Antibody variants against a glutaredoxin

The target was a glutaredoxin from Gammaproteobacteria: MKNIKVLGSGCANCRKTCQVIEEVAFDAGETIQLEKVDAIEEIARYGILRTPGVVMDGKVVHSGGVPEREKVAQWFAHH

The starting binder was an antibody Fv: VH: EVQLVQSGAEVKKPGSSVKVSCKASGYTETKFAASWVRQAPGQGLEWMGVIDTRFDEINYAQKFQGRVTITADESTSTAYMELSSLRSEDTAVYYCARFVVRGGHLSTYWGQGTLVTVSS VL: NFMLTQPHSVSESPGKTVTISCTRSSGSIGSNLLQWYQQRPGSAPTTVIYEFKRRMSGVPDRFSGSIDSSSNSASLTISGLKTEDEADYYCQSYTLEDFRFVFGGGTKLTVL

In silico complex, binder last:
């Protein structure tokens, strides 16, 4: 199971980002726990300059704009 | 302590270009984000654009789109700003501002500024 | 997007307290991180306050930052004014989705 935070102010792009992540995880057969974070101080703590930001298991994997589905799929690829 | 040192003052003719550098020292990360801001004589601070090397992101203020190019060299911890087609109204002090995350907090450090004078 | 509005100038006597306001035109003042910069004549700006109220290293505790949701504004408060506090002060925030800086117009502080 992967723990994913979507960081932002709850705008349309942040909601779309959550949707893309959920869809790609479902297609990849991955179990995720997705949390939305809108506290500006917590967003700053990750050094994210542009929202939506995405943090997976404590690591920043995305900053700025809705991530492409292909990019999200790479987050779930076996390492 | 993080310190930013910019290149020296320049005198330029209208229509030419200028490239200003901003080097960080004090054991900064290889990945970084930096903004460029200018200040015309007697005026306030005017944002020009930002680069974030962590995600290969660059954004420019609309006023400068097409004339400004911001780049970075991670190996030397140096950001660059090039402004082309210079006019007399581009006479200003040009500052870099670098973002540093320490102890879970995002703070900003400023370079000393670079005076660019555009005159015939 | 939004604008930040500051008074053009403020003045006060040494030892007194001054407050410089920074009012946001749209959206909530607390939605975007806000900084305060000090710029002494002939010098580069330096960060005094970041993240609304956090003092930069080396900044005296007589400098403080706050926000007020009812007036949709941030404030820089300087107590025990000293003549070296005479400077221009700028508030600055940035947009979240494209990280564009928004500066206030600046406030000239005169210490009489």

The site centred on the target's Gly47–Thr51 loop, flanked by a helix bearing Ile40 and a strand spanning Val60–Ser63. Binder residues carry H: or L: for the heavy or light chain, each numbered sequentially; target residues have no prefix. All structures and changes in binding were computed, and none was checked by experiment. Each round was compared with the reference, the best design up to that point.

With H:p.Arg54Phe + H:p.Phe55Thr + H:p.Gly104Gln + L:p.Glu97Trp included, the binder was predicted to fall far short of the reference. Originally, H:Arg54 and L:Glu97 hydrogen-bonded to Gly47 and Arg50 respectively, H:Phe55 lay against the strand, and H:Gly104 grazed Ala44 and Arg45. The variant could not be placed reliably, and no single mutation could be blamed.

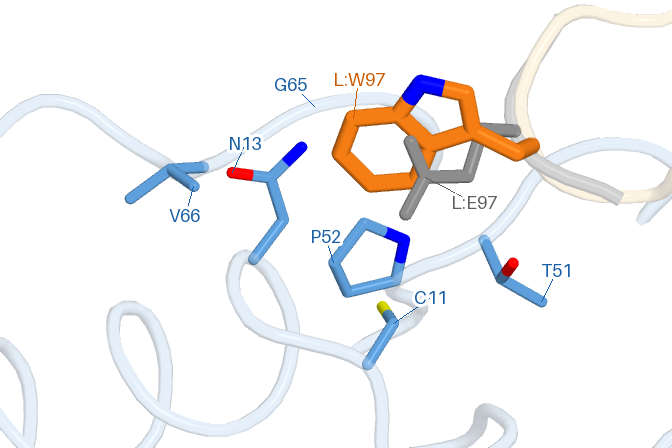
L:p.Glu97Trp near Cys11, Asn13 and Thr51, with the old side chain gray, the new one orange and target residues blue. Throughout, dashed lines are the polar contacts of just the one model drawn; the text counts only contacts that most of the models share.

The L:p.Glu97Gln variant was predicted to bind less avidly than the reference. The glutamate's backbone had hydrogen-bonded to Arg50, and the new complex was uncertain. Glutamine keeps the size but drops the charge, suggesting that an acid was useful near this arginine.

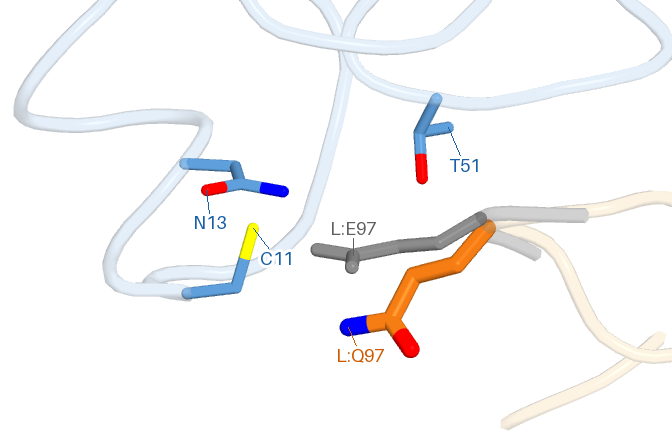
L:p.Glu97Gln near Cys11, Asn13 and Thr51.

The H:p.Ser107Thr variant was expected to bind about as tightly as the reference. Neither residue made a lasting target contact, so the extra methyl group probably mattered little, although L:Leu33 gained packing against Glu41.

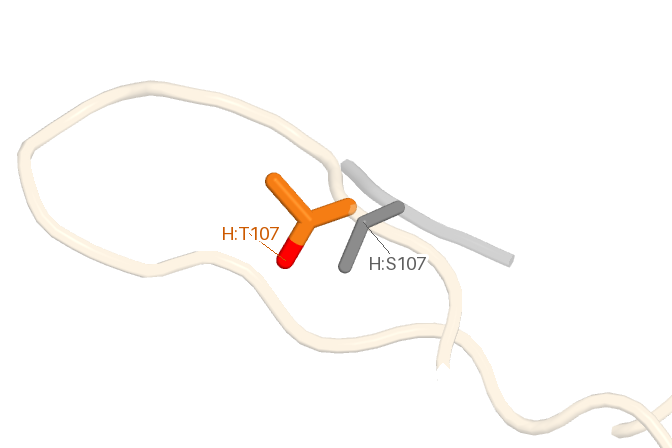
H:p.Ser107Thr, with no target residue close enough to show.

For L:p.Phe99Lys, predicted affinity fell relative to the reference. The ring in CDR-L3 had rested on Leu49, and no dependable model emerged with lysine. A charged, flexible side chain was presumably a poor partner for that hydrophobic residue.

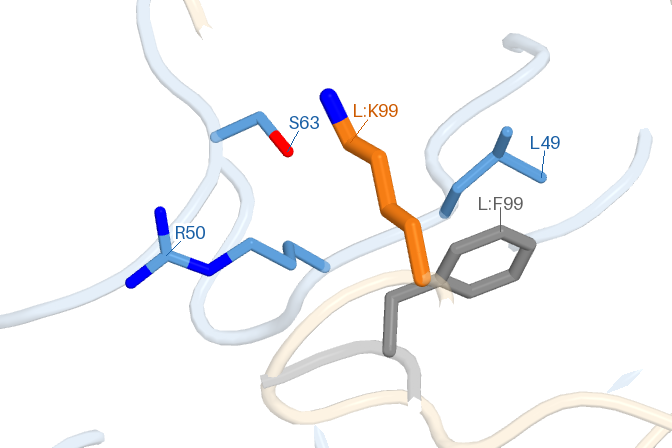
L:p.Phe99Lys near Leu49, Arg50 and Ser63.

The next round introduced H:p.Phe55Arg, and computed affinity worsened sharply. Phenylalanine had covered Val60, His62 and Ser63, whereas the arginine variant had no convincing placement. The strand appeared to suit a flat, nonpolar face, and a positive charge near Arg50 may have added to the cost.

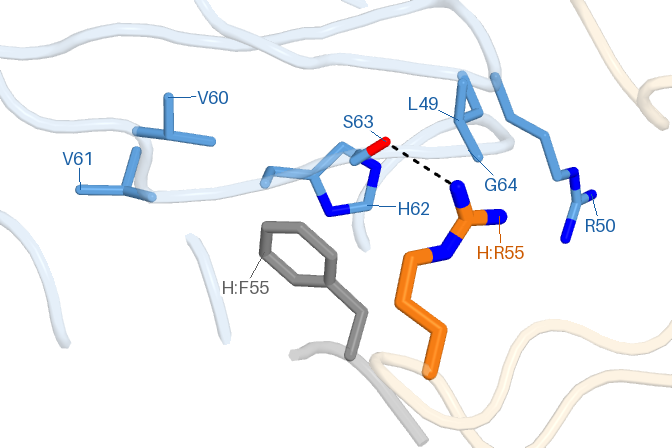
H:p.Phe55Arg near Arg50, Val60, His62 and Ser63.

With L:p.Leu96His in place, the binder was predicted to track the reference closely. Leucine had packed against Ile40 and Thr51 and made backbone hydrogen bonds to Thr51; histidine only brushed Ser9 and Thr51. Elsewhere, H:Phe99 and L:Tyr94 replaced H:Leu106 against Leu49, and L:Glu51 met Ala44, which may have offset the loss.

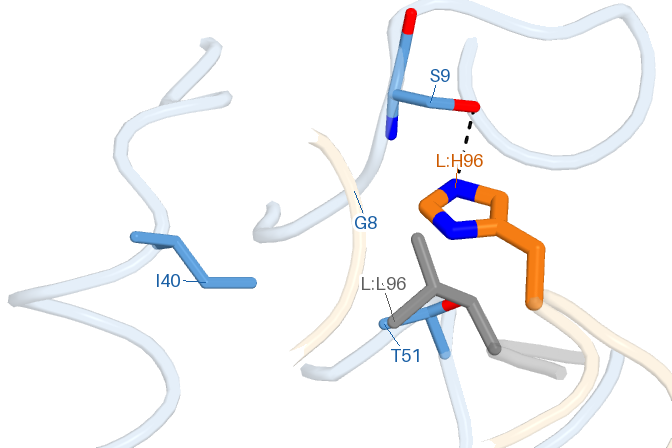
L:p.Leu96His near Ser9, Ile40 and Thr51.

The L:p.Leu96Val variant was predicted to bind less avidly than the reference. Its placement was too uncertain to show whether the Ile40 and Thr51 contacts survived. Unlike leucine and histidine, valine is short and branches next to the backbone, which may have fitted this part of CDR-L3 poorly.

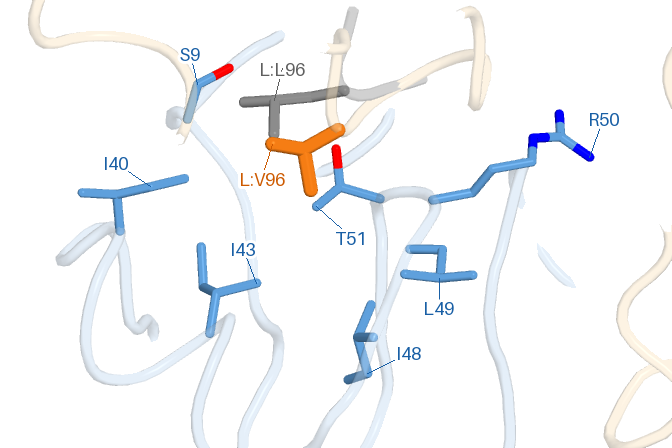
L:p.Leu96Val near Ile40, Leu49 and Thr51.

The H:p.Glu57Asn variant was expected to bind more tightly, and it replaced the starting design as the reference. Glutamate had formed a salt bridge with Arg50. Asparagine instead packed against that arginine and hydrogen-bonded to the Ser63 backbone. Exposed salt bridges often contribute little in water, and a shorter amide able to both donate and accept hydrogen bonds apparently fitted better.

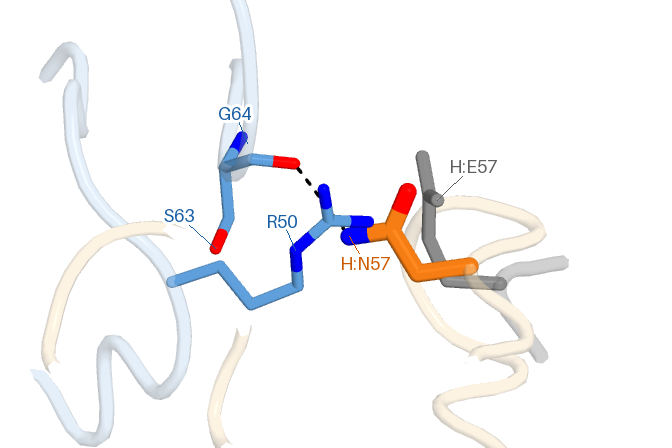
H:p.Glu57Asn near Arg50, Ser63 and Gly64.

For H:p.Val101His, predicted affinity rose, and the mutation was carried forward. Valine in CDR-H3 had only skimmed Ala44, Arg45 and Gly47. Histidine hydrogen-bonded to the backbones of Arg45 and Gly47 and packed against Tyr46 and Gly47. The end of a helix exposes backbone carbonyls, plausibly suiting a ring that offers both a hydrogen-bond donor and a packing surface.

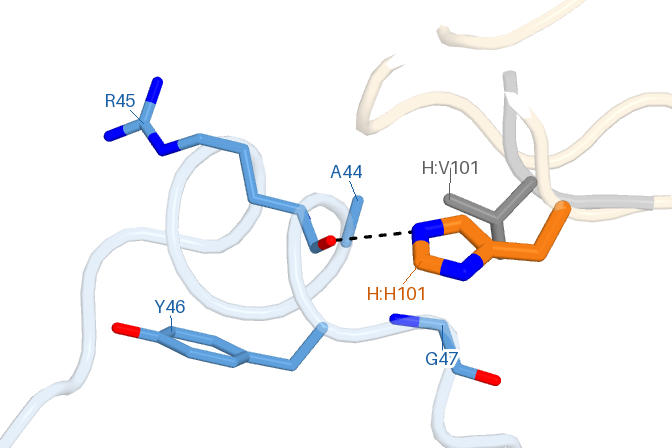
H:p.Val101His near Ala44, Arg45, Tyr46 and Gly47.

H:p.His101Gln followed, and computed affinity worsened. Glutamine preserved the Arg45 backbone bond and the packing against Gly47, but lost the Gly47 bond and the Tyr46 contact; L:Glu97 also lost contact with Cys11. A flexible amide seemed to reproduce only part of what the ring provided.

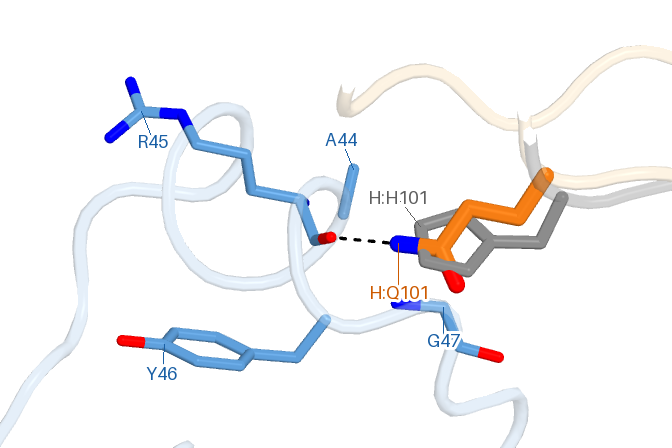
H:p.His101Gln near Ala44, Arg45, Tyr46 and Gly47.

As long as it carried H:p.Leu106Lys, the binder was predicted to underperform the reference. Lysine kept leucine's packing against Leu49 and added a hydrogen bond to the Ile48 backbone, so the contacts alone did not explain the decline. Stripping water from a charge beside Leu49 may have cost more than the bond returned.

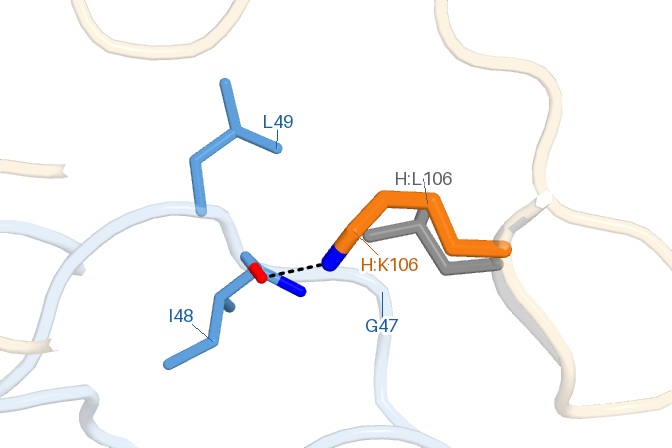
H:p.Leu106Lys near Gly47, Ile48 and Leu49.

The L:p.Asn32Asp variant was predicted to bind more avidly and became the reference. Asparagine in CDR-L1 had lightly touched Ile40, and aspartate made no persistent contact, so any benefit was probably indirect. H:Asn57 switched from packing against Arg50 to hydrogen-bonding with it, L:Leu33 met Ala44, and Leu49 gained L:Tyr94 while losing H:Ala33 and H:Asp52.

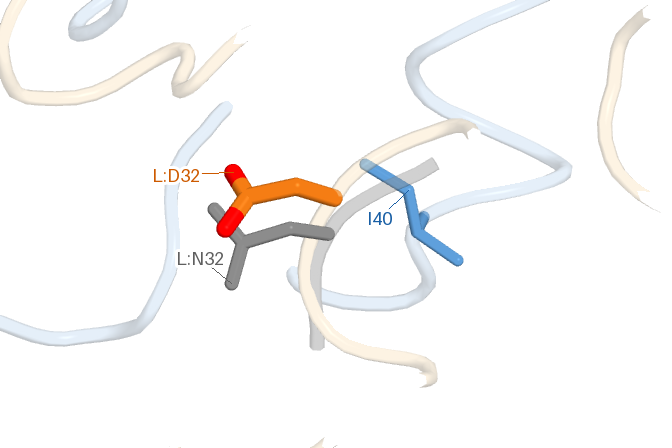
L:p.Asn32Asp near Ile40.

The L:p.Ser31Leu variant was expected to bind about as well as the reference and was not kept. Both residues merely grazed Ile40, so the larger side chain apparently found little to bury at this edge of the site.

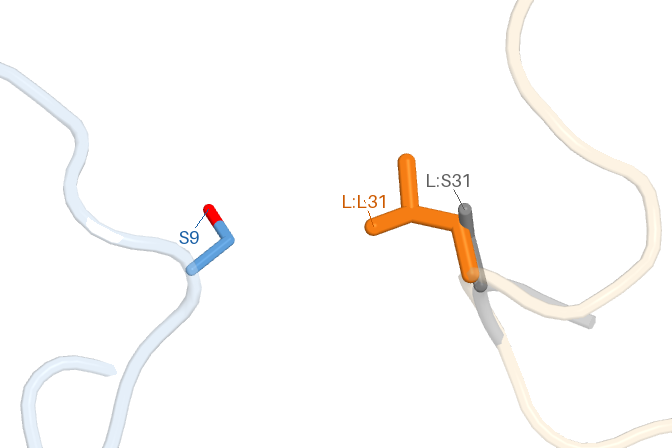
L:p.Ser31Leu near Ser9.

For H:p.Phe99Ile + L:p.Tyr94Asn + L:p.Thr95Asp + L:p.Glu97Asp, predicted affinity rose, and all four entered the reference. H:Ile99 maintained the packing against Leu49, L:Asn94 largely gave it up, and L:Asp95 remained as marginal there as threonine had been. L:Asp97 exchanged contact with Cys11 for a hydrogen bond to Thr51. L:Leu96 also gained a backbone bond to Thr51, and L:Phe101 replaced H:Leu106 against Leu49. No mutation could be credited separately.

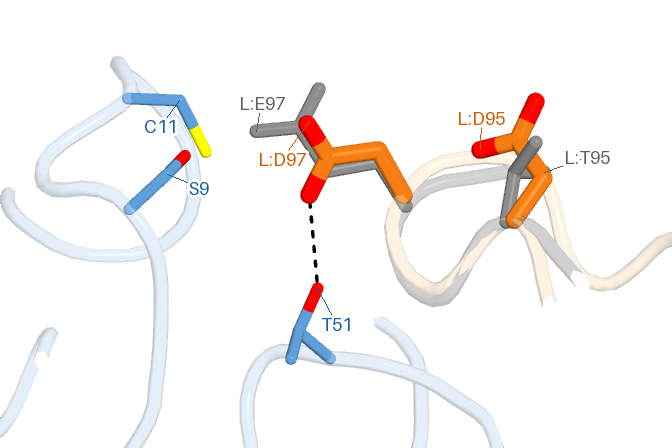
L:p.Glu97Asp and L:p.Thr95Asp near Ser9, Cys11 and Thr51.

Another round introduced L:p.Leu96Phe, and computed affinity was roughly maintained. The ring kept leucine's packing against Leu49 and Thr51, left the backbone bonds intact, and also reached Ile40, Ile43 and Ile48. The heavy chain gained contacts with Ala44, Tyr46 and Leu49, while L:Phe101 left Leu49. The added contacts brought no clear advantage, for no evident reason, and leucine stayed.

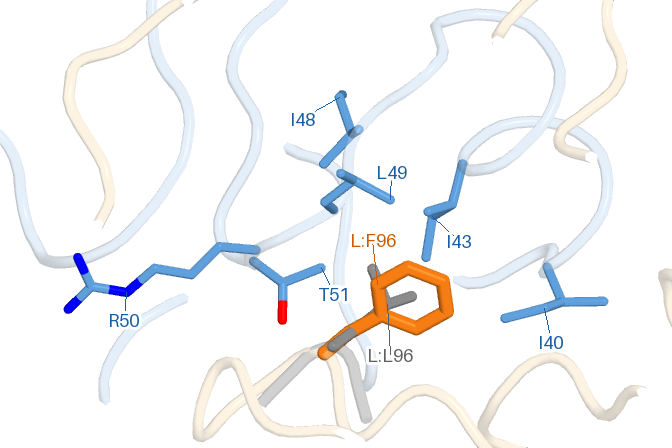
L:p.Leu96Phe near Ile40, Ile43, Ile48, Leu49 and Thr51.

With H:p.Arg54Ser included, the binder was predicted to stay close to the reference, which was retained. Arginine's hydrogen bond to the Gly47 backbone disappeared, and serine found no regular partner. H:Phe55 gained Val61, while L:Phe101 lost Leu49. The arginine's bond therefore seemed either minor or readily compensated.

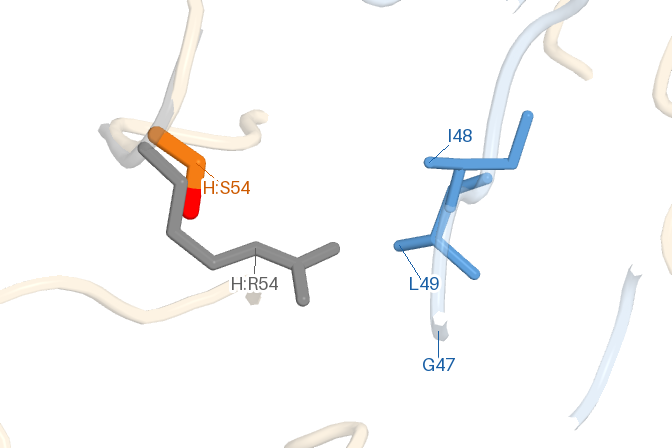
H:p.Arg54Ser near Gly47, Ile48 and Leu49.

The best design overall carried H:p.Glu57Asn + H:p.Phe99Ile + H:p.Val101His + L:p.Asn32Asp + L:p.Tyr94Asn + L:p.Thr95Asp + L:p.Glu97Asp. It was predicted to bind far better than the start, with a confidently modelled interface.

Its sequence was: VH: EVQLVQSGAEVKKPGSSVKVSCKASGYTETKFAASWVRQAPGQGLEWMGVIDTRFDNINYAQKFQGRVTITADESTSTAYMELSSLRSEDTAVYYCARIVHRGGHLSTYWGQGTLVTVSS VL: NFMLTQPHSVSESPGKTVTISCTRSSGSIGSDLLQWYQQRPGSAPTTVIYEFKRRMSGVPDRFSGSIDSSSNSASLTISGLKTEDEADYYCQSNDLDDFRFVFGGGTKLTVL

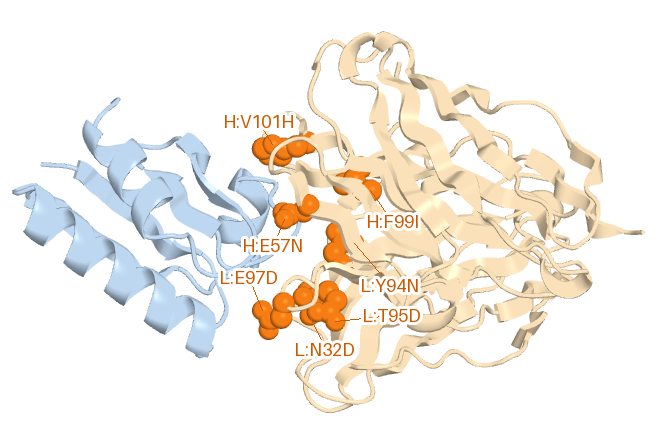
The whole final complex, with the target pale blue, the binder pale orange and side chains that differ from the start as orange spheres.

Taken together, the predictions favored a nonpolar surround for Leu49, supplied by H:Ile99, L:Leu96, L:Phe99 and L:Phe101. On either side, the ring of H:Phe55 covered the strand, and L:Leu33 and L:Phe52 covered Ile40. The preferred polar partners were histidine at H:101 for the end of the helix, asparagine at H:57 for Arg50 and Ser63, and an acid at L:97, where aspartate joined the L:96 backbone in bonding to Thr51. Aspartate at L:32 was also favored without a steady contact.

The substitutions tried singly at H:54, H:107 and L:31 made little difference, and L:96 tolerated histidine or phenylalanine. The predictions argued against valine at L:96, glutamine at H:101 or L:97, and a positive charge in place of the hydrophobic side chains at H:106, L:99 and, above all, H:55.